# Reshaping a nanobody interface on an ArsR-type protein

The nanobody covered a mostly helical surface of an HTH arsR-type domain-containing protein from Kiloniella. This surface combined a hydrophobic patch, a polar loop and a helix rich in histidines and charged residues.

Target sequence: MSNIFKTLGDEGRLRLCLCCFQNPCSVSELSEATGQSQSLTSHNLRHLRDARILVSKKVGRQVHYELADDHIRHVIADMAHHVLEVHD

Starting nanobody: QVQLQESGGGLVQPGGSLRLSCAASGDTSGFKLMGWYRQAPGHQRELVAVKITYGLTFYTESVKGRFTISRDNARKMVYLQMNSLKPEDTAVYYCNAWASTRIGGGYEGYNYWGQGTQVTVSS

This is the structural model for those sequences.
């Protein structure tokens, strides 16, 4: 439980989860969307997979990542109630 | 029951600006994430910006510094201010809300999408 919150407490990793909230995404799509290098993106995706936040699937020669289940979606959405970065 | 309605799309020259609006109606009590996606021909729908209720704002890298998302929770509105528009911003823009609703002993997640509004950036 606390490992999931530590993992999602990193802004770069949270941004990756938001990018694939709706659709599975490849490493290159996630790298482009977040502006992280491919190596940093791969590193962060490994952390997220190891924490069971994302799952990976081979589609041909590419690896695609998606959120593990609806429980994880609710965890990400519940972090939306975090008051630390309010812009409105 | 829940409906999202976009407005504000149109044709604009490169360097121009547009402001998209998304009005939500119906029961919005479970909304956790609201944002904008876009889809260009031949591409999958991609996240543009999302506003999380109490925190993080995310922008896809290609629009960072040019686009601004904002919410008016009292009016159930979300906006996307698009400045310094480029031809590669040409797409149908969709308003999205993801909601979490308690059912029985757990929660269920629901996606709501608007019909889309066309933004065309061309000379």
């Amino acid at each position: 439980m606390s490992n999931i919150f530590k993992t999602l407490g990193d802004e770069g990793r949270l941004r990756l989860c938001l990018c694939c909230f709706q659709n599975p995404c490849s490493v290159s799509e996630l790298s482009e969307a977040t502006g992280q290098s491919q190596s940093l993106t791969s590193h962060n995706l490994r952390h997220l997979r190891d924490a069971r936040i994302l799952v990976s699937k081979k589609v041909g020669r590419q690896v695609h990542y998606e959120l593990a289940d609806d429980h994880i979606r609710h965890v990400i959405a519940d972090m939306a109630h975090h008051v630390l970065e309010v812009h409105d | 029951q829940v409906q999202l309605q976009e407005s504000g799309g149109g044709l604009v020259q490169p360097g121009g600006s547009l402001r998209l609006s998304c009005a939500a109606s119906g029961d919005t009590s479970g909304f956790k994430l609201m944002g904008w996606y876009r889809q260009a021909p031949g591409h999958q729908r991609e996240l543009v910006a999302v506003k999380i209720t109490y925190g993080l704002t995310f922008y896809t890298e290609s629009v960072k510094g040019r686009f601004t998302i904002s919410r008016d929770n009292a009016r159930k509105m979300v906006y996307l201010q698009m400045n310094s528009l480029k031809p590669e911003d040409t797409a149908v823009y969709y308003c999205n809300a993801w909601a979490s609703t308690r059912i029985g002993g757990g929660y269920e997640g629901y996606n709501y999408w608007g019909q889309g509004t066309q933004v065309t950036v061309s000379s």

Numbering runs sequentially along each chain, without an antibody scheme. All structures and shifts in binding were computed, and none was checked by experiment.

At the start, the binder's L33 and W98 lay against the target's F21, while F58 rested on the target's R15 and C19. Binder residues Y37, N96, N111 and W113 surrounded the target's Q22. Each step made substitutions in the nanobody and was compared with the parent, the best design up to then.

## Step 1: I52L+Y54W

I52L+Y54W left the ranking essentially unchanged, and the parent stayed. Position 52 in CDR2 traded the target's L18 and A80 for A77. W54, replacing a marginal tyrosine, packed on A80 and hydrogen-bonded to the A77 backbone, but the binder's R45 lost its bond to the target's N23. Gains and losses may have cancelled.

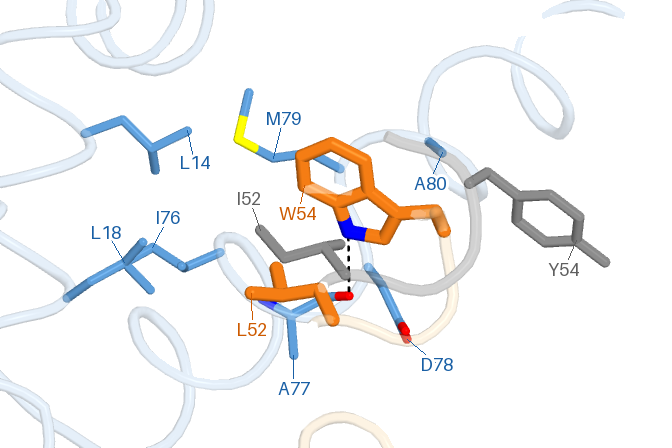
I52L+Y54W near target L18, A77 and A80, with old side chains gray, new ones orange and target residues blue. Only one of the repeated predictions is pictured each time, with dashes for its possible hydrogen bonds; the text counts only contacts that most of the models share.

## Step 2: L56A+W98M

L56A+W98M ranked far lower and gave no reliable pose. L56 in CDR2 had only grazed the target, whereas W98 in CDR3 had covered the target's F21, R73, H74 and A77. Flexible methionine may have been a poor replacement for that broad ring.

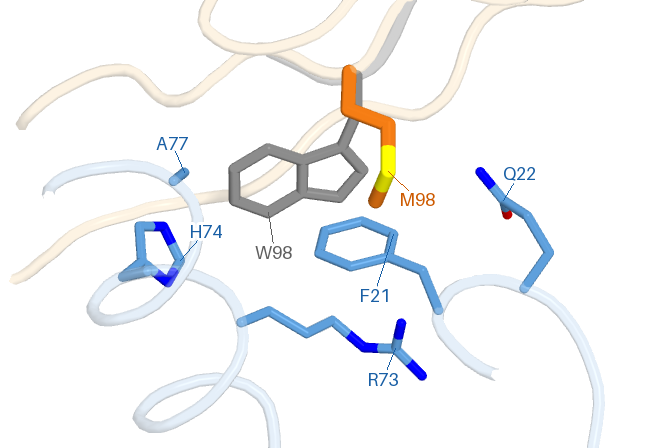
W98M, laid onto the parent's pose, with target F21, R73, H74 and A77.

## Step 3: L33N+Y54F+Y107P

With L33N+Y54F+Y107P, the modelled interface deteriorated severely, and no placement was convincing. L33 in CDR1 had packed on the target's F21, Y107 in CDR3 on its H74, and Y54 had been peripheral. A polar amide beside F21 or a proline constraining CDR3 could each have been costly.

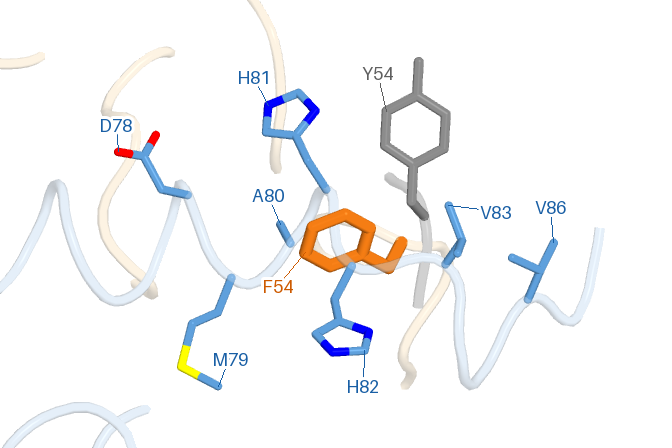
Y54F, laid onto the parent's pose, near target A80, H81 and V83.

## Step 4: W98Y+N111D

W98Y+N111D was predicted to bind more tightly and became the parent. In CDR3, Y98 gave up packing on the target's H74 but retained F21, R73 and A77. D111 kept the hydrogen bond to the target's Q22 and added a salt bridge to R73, which neutral asparagine could not make. That pairing was a plausible contributor, though the binder's L33 also gained contact with A77.

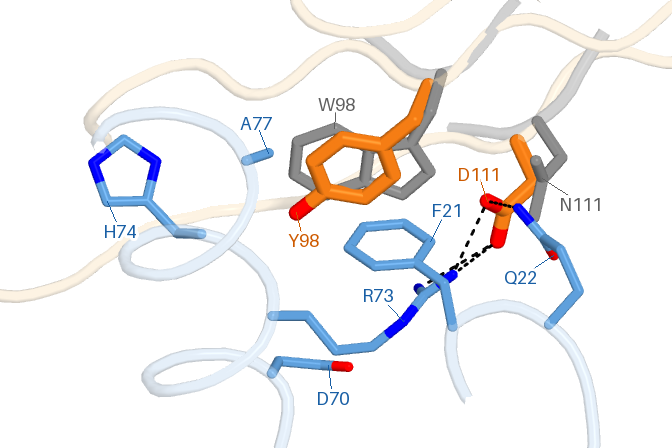
W98Y+N111D with target F21, Q22, R73 and A77.

## Step 5: L33Y+Y54L+G55N

L33Y+Y54L+G55N was predicted to diminish binding sharply, leaving the pose unresolved. Y54 and G55 had offered little contact, but L33 had fitted against the target's F21 and A77, where tyrosine may have been too bulky.

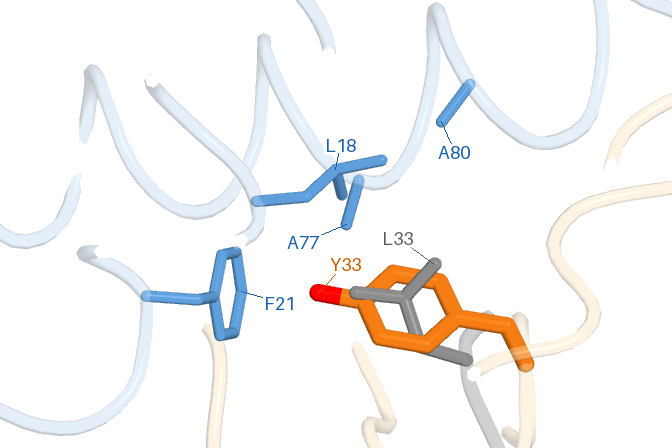
L33Y, laid onto the parent's pose, with target L18, F21 and A77.

## Step 6: T53S+Y59R+Y107A

T53S+Y59R+Y107A ranked lower. Position 53 in CDR2 shifted from the target's H81 to V83, and position 59 stayed marginal. A107 still touched the target's H74 but lost H71. Thinner histidine packing may have outweighed new contacts from the binder's K32 and T60.

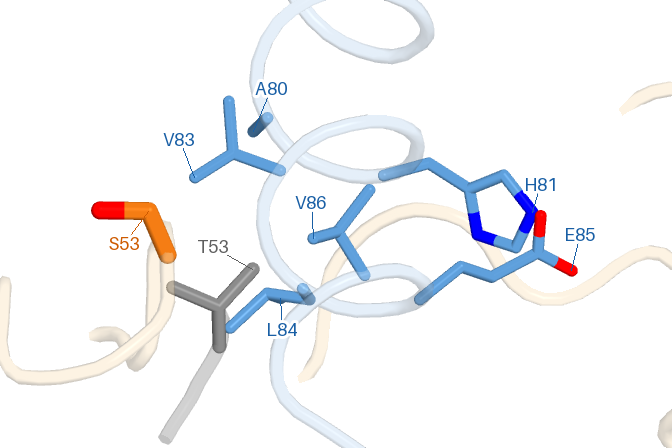
T53S near target H81 and V83.

## Step 7: F58P+Y59W+S100E

The modelled interface deteriorated badly with F58P+Y59W+S100E, and no dependable pose emerged. Y59 had contributed little, but F58 had covered the target's R15 and C19, and S100 had hydrogen-bonded to its H74. Proline removed an aromatic face and may have distorted CDR2, while glutamate may have been too long for the serine's site.

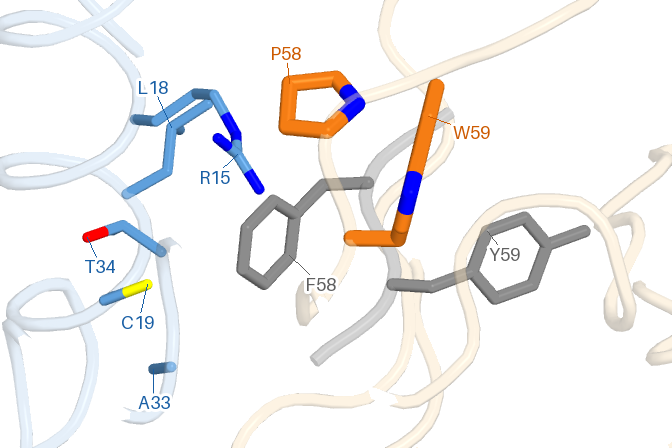
F58P+Y59W near target R15, C19 and A33.

## Step 8: K32Y+S100Q

K32Y+S100Q was predicted to bind much more weakly and could not be placed with confidence. K32 in CDR1 had packed on the target's A77 and formed a salt bridge with D78. Tyrosine removed that charge, while glutamine again lengthened position 100 beside the target's H74.

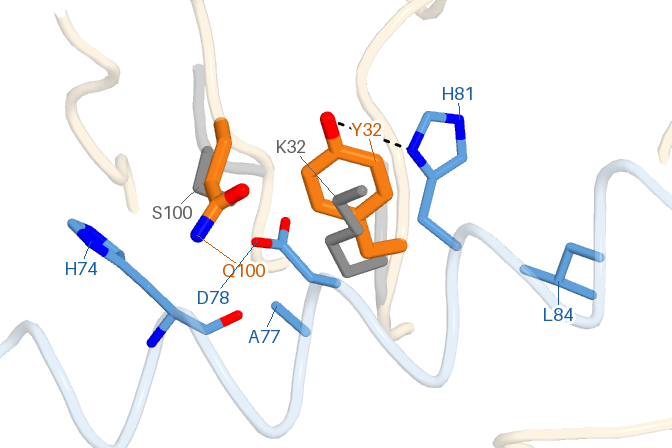
K32Y+S100Q near target H74, A77 and D78.

## Step 9: T53S+Y54G+E108K

T53S+Y54G+E108K improved the modelled interface and was carried forward. S53 only brushed the target's H81, on which threonine had packed, G54 grazed its D88, and position 108 remained out of steady contact. The binder's Y98 gained a hydrogen bond to the target's H74 backbone, so the benefit may have been indirect.

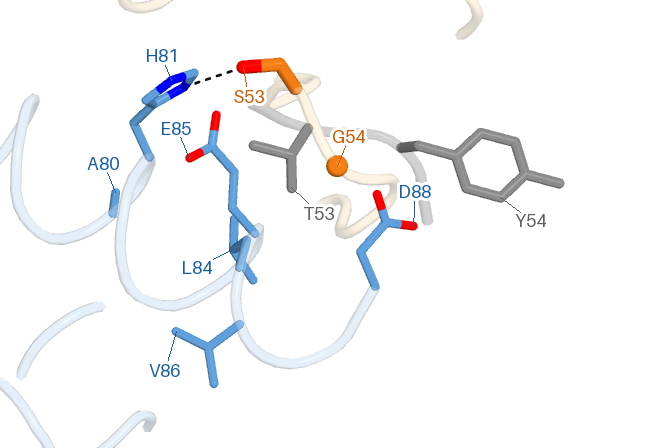
T53S+Y54G near target H81, E85 and D88.

## Step 10: L33F+D111E

L33F+D111E ranked far lower, so the parent stayed. F33 added the target's L18 to its contacts. E111 kept the salt bridge with the target's R73 but no longer hydrogen-bonded to Q22, and the binder's Y98 lost its bond to H74. The larger side chains may have disturbed a close fit.

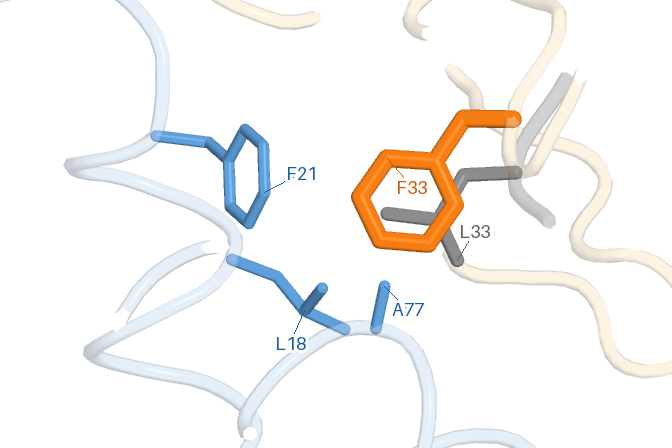
L33F with target L18, F21 and A77.

## Step 11: K32E+Y107F

K32E+Y107F was predicted to diminish binding. E32 and F107 still packed on the target's A77 and H74, respectively, but the salt bridge to D78 disappeared. Placing a carboxylate near that aspartate was the likelier liability.

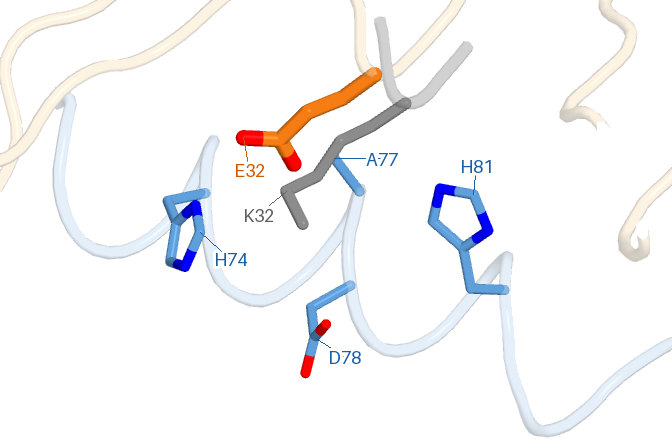
K32E near target A77 and D78.

## Step 12: G54P+Y107N

The modelled interface deteriorated with G54P+Y107N. Position 54 lost its faint contact with the target's D88, and N107 scarcely reached its H74, where tyrosine had packed. Losing the ring or stiffening CDR2 could have been responsible.

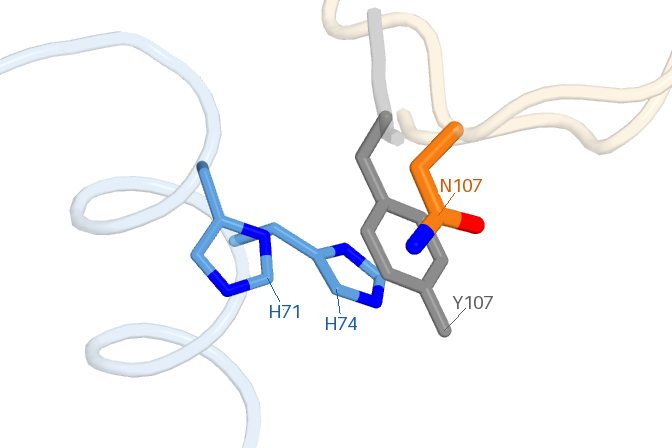
Y107N near target H71 and H74.

## Step 13: L56G+I103Y

L56G+I103Y was predicted to boost binding and became the parent. Position 56 gave up packing on the target's L84, and position 103 in CDR3 made no steady contact before or after. However, the binder's G54 and G109 gained backbone hydrogen bonds to the target's H81 and D70, respectively. Glycine may have let CDR2 settle differently.

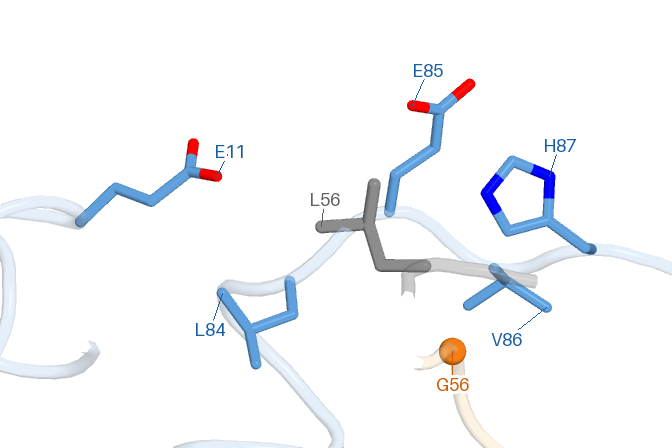
L56G near target L84, E85 and H87.

## Step 14: G54D+Y107D

G54D+Y107D ranked lower. D54 lost glycine's backbone bond to the target's H81, and D107 exchanged packing on H74 for a backbone bond. Hydrogen bonds from the binder's Q44, S100 and G109 also vanished. Extra negative charge may have been unwelcome near the target's acidic residues.

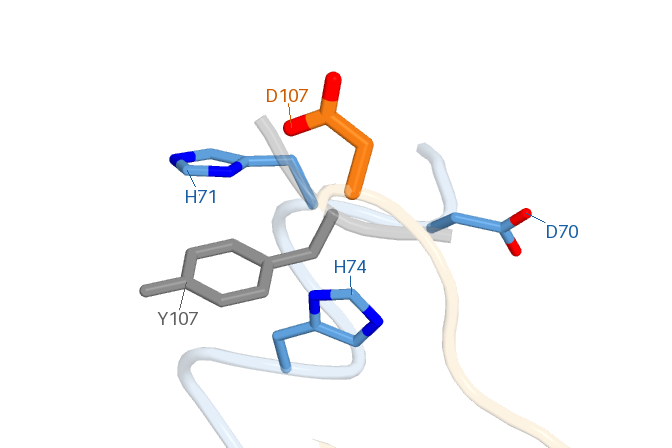
Y107D near target D70, H71 and H74.

## Step 15: T28I+I52V+A99T

T28I+I52V+A99T improved the modelled interface and was kept. The smaller V52 preserved packing on the target's A80 and H81, while positions 28 in CDR1 and 99 in CDR3 stayed without steady contacts. The binder's G54 even lost its bond to H81, so the contacts did not explain the gain.

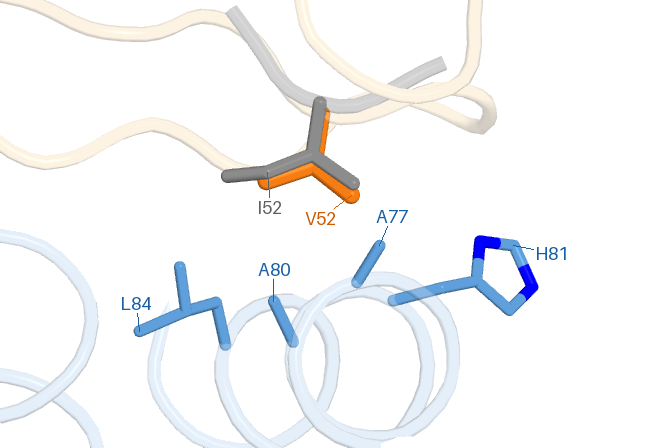
I52V near target A80 and H81.

## Step 16: V52I+D111Y

V52I+D111Y was predicted to bind more weakly. I52 extended its packing to the target's L84. Y111 packed on the target's R73 and hydrogen-bonded to D70, but forfeited both the salt bridge and the bond to Q22, probably a poor exchange.

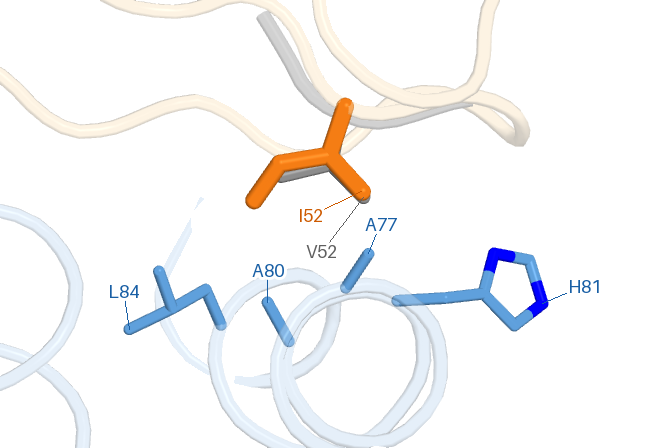
V52I near target A80, H81 and L84.

## Step 17: G54E+G56Y+D111N

G54E+G56Y+D111N ranked lower and was not kept. Both glycines had merely skimmed the target; E54 made no steady contact, while Y56 reached the target's E11 and L84. N111 retained the bond to Q22 without the R73 salt bridge, and the binder's S53 lost its backbone bond to H81. These losses may have outweighed the new contacts.

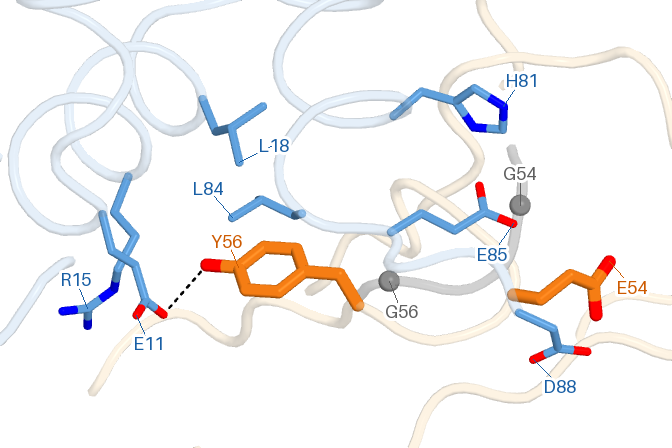
G54E+G56Y near target E11, H81 and L84.

## What the predictions favor on this target

The best design came from step 15 and ranked far above the start, with a confidently modelled interface. It carried T28I+I52V+T53S+Y54G+L56G+W98Y+A99T+I103Y+E108K+N111D.

Final nanobody: QVQLQESGGGLVQPGGSLRLSCAASGDISGFKLMGWYRQAPGHQRELVAVKVSGGGTFYTESVKGRFTISRDNARKMVYLQMNSLKPEDTAVYYCNAYTSTRYGGGYKGYDYWGQGTQVTVSS

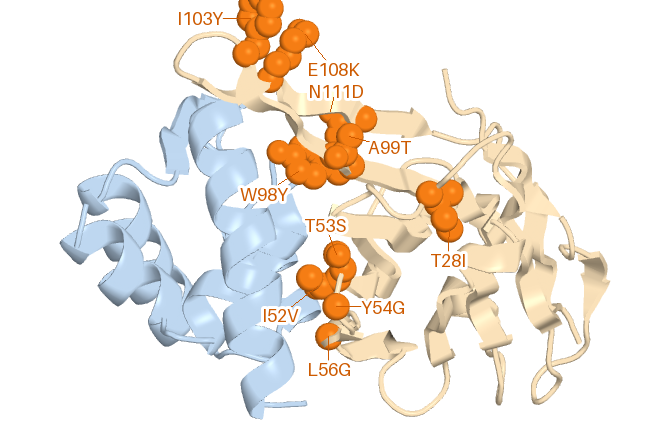
The final complex, with the target pale blue, the binder pale orange and side chains differing from the start as orange spheres.

Because substitutions always came in groups, each preference remained an inference. Over the target's F21 and A77, the predictions favored leucine at binder position 33 and an aromatic ring at 98. They favored complementary charges along the target's helix: K32 opposite D78, and D111 opposite R73, where the short aspartate also bonded to Q22. The target's H74 suited a small hydroxyl at binder position 100 and tyrosine at 107.

In CDR2, the preferred design kept F58 over the target's R15 and C19, with compact V52 and S53 against H81 and glycines at 54 and 56. The binder's Y37, N96 and W113 around the target's Q22, and T60 and E61 on its A33 backbone, persisted but were never varied.

The predictions argued against losing either salt bridge, putting a polar or aromatic residue at binder position 33, lengthening 100, or introducing proline at 54, 58 or 107. Extra contacts from larger side chains tended not to pay when existing polar interactions were lost.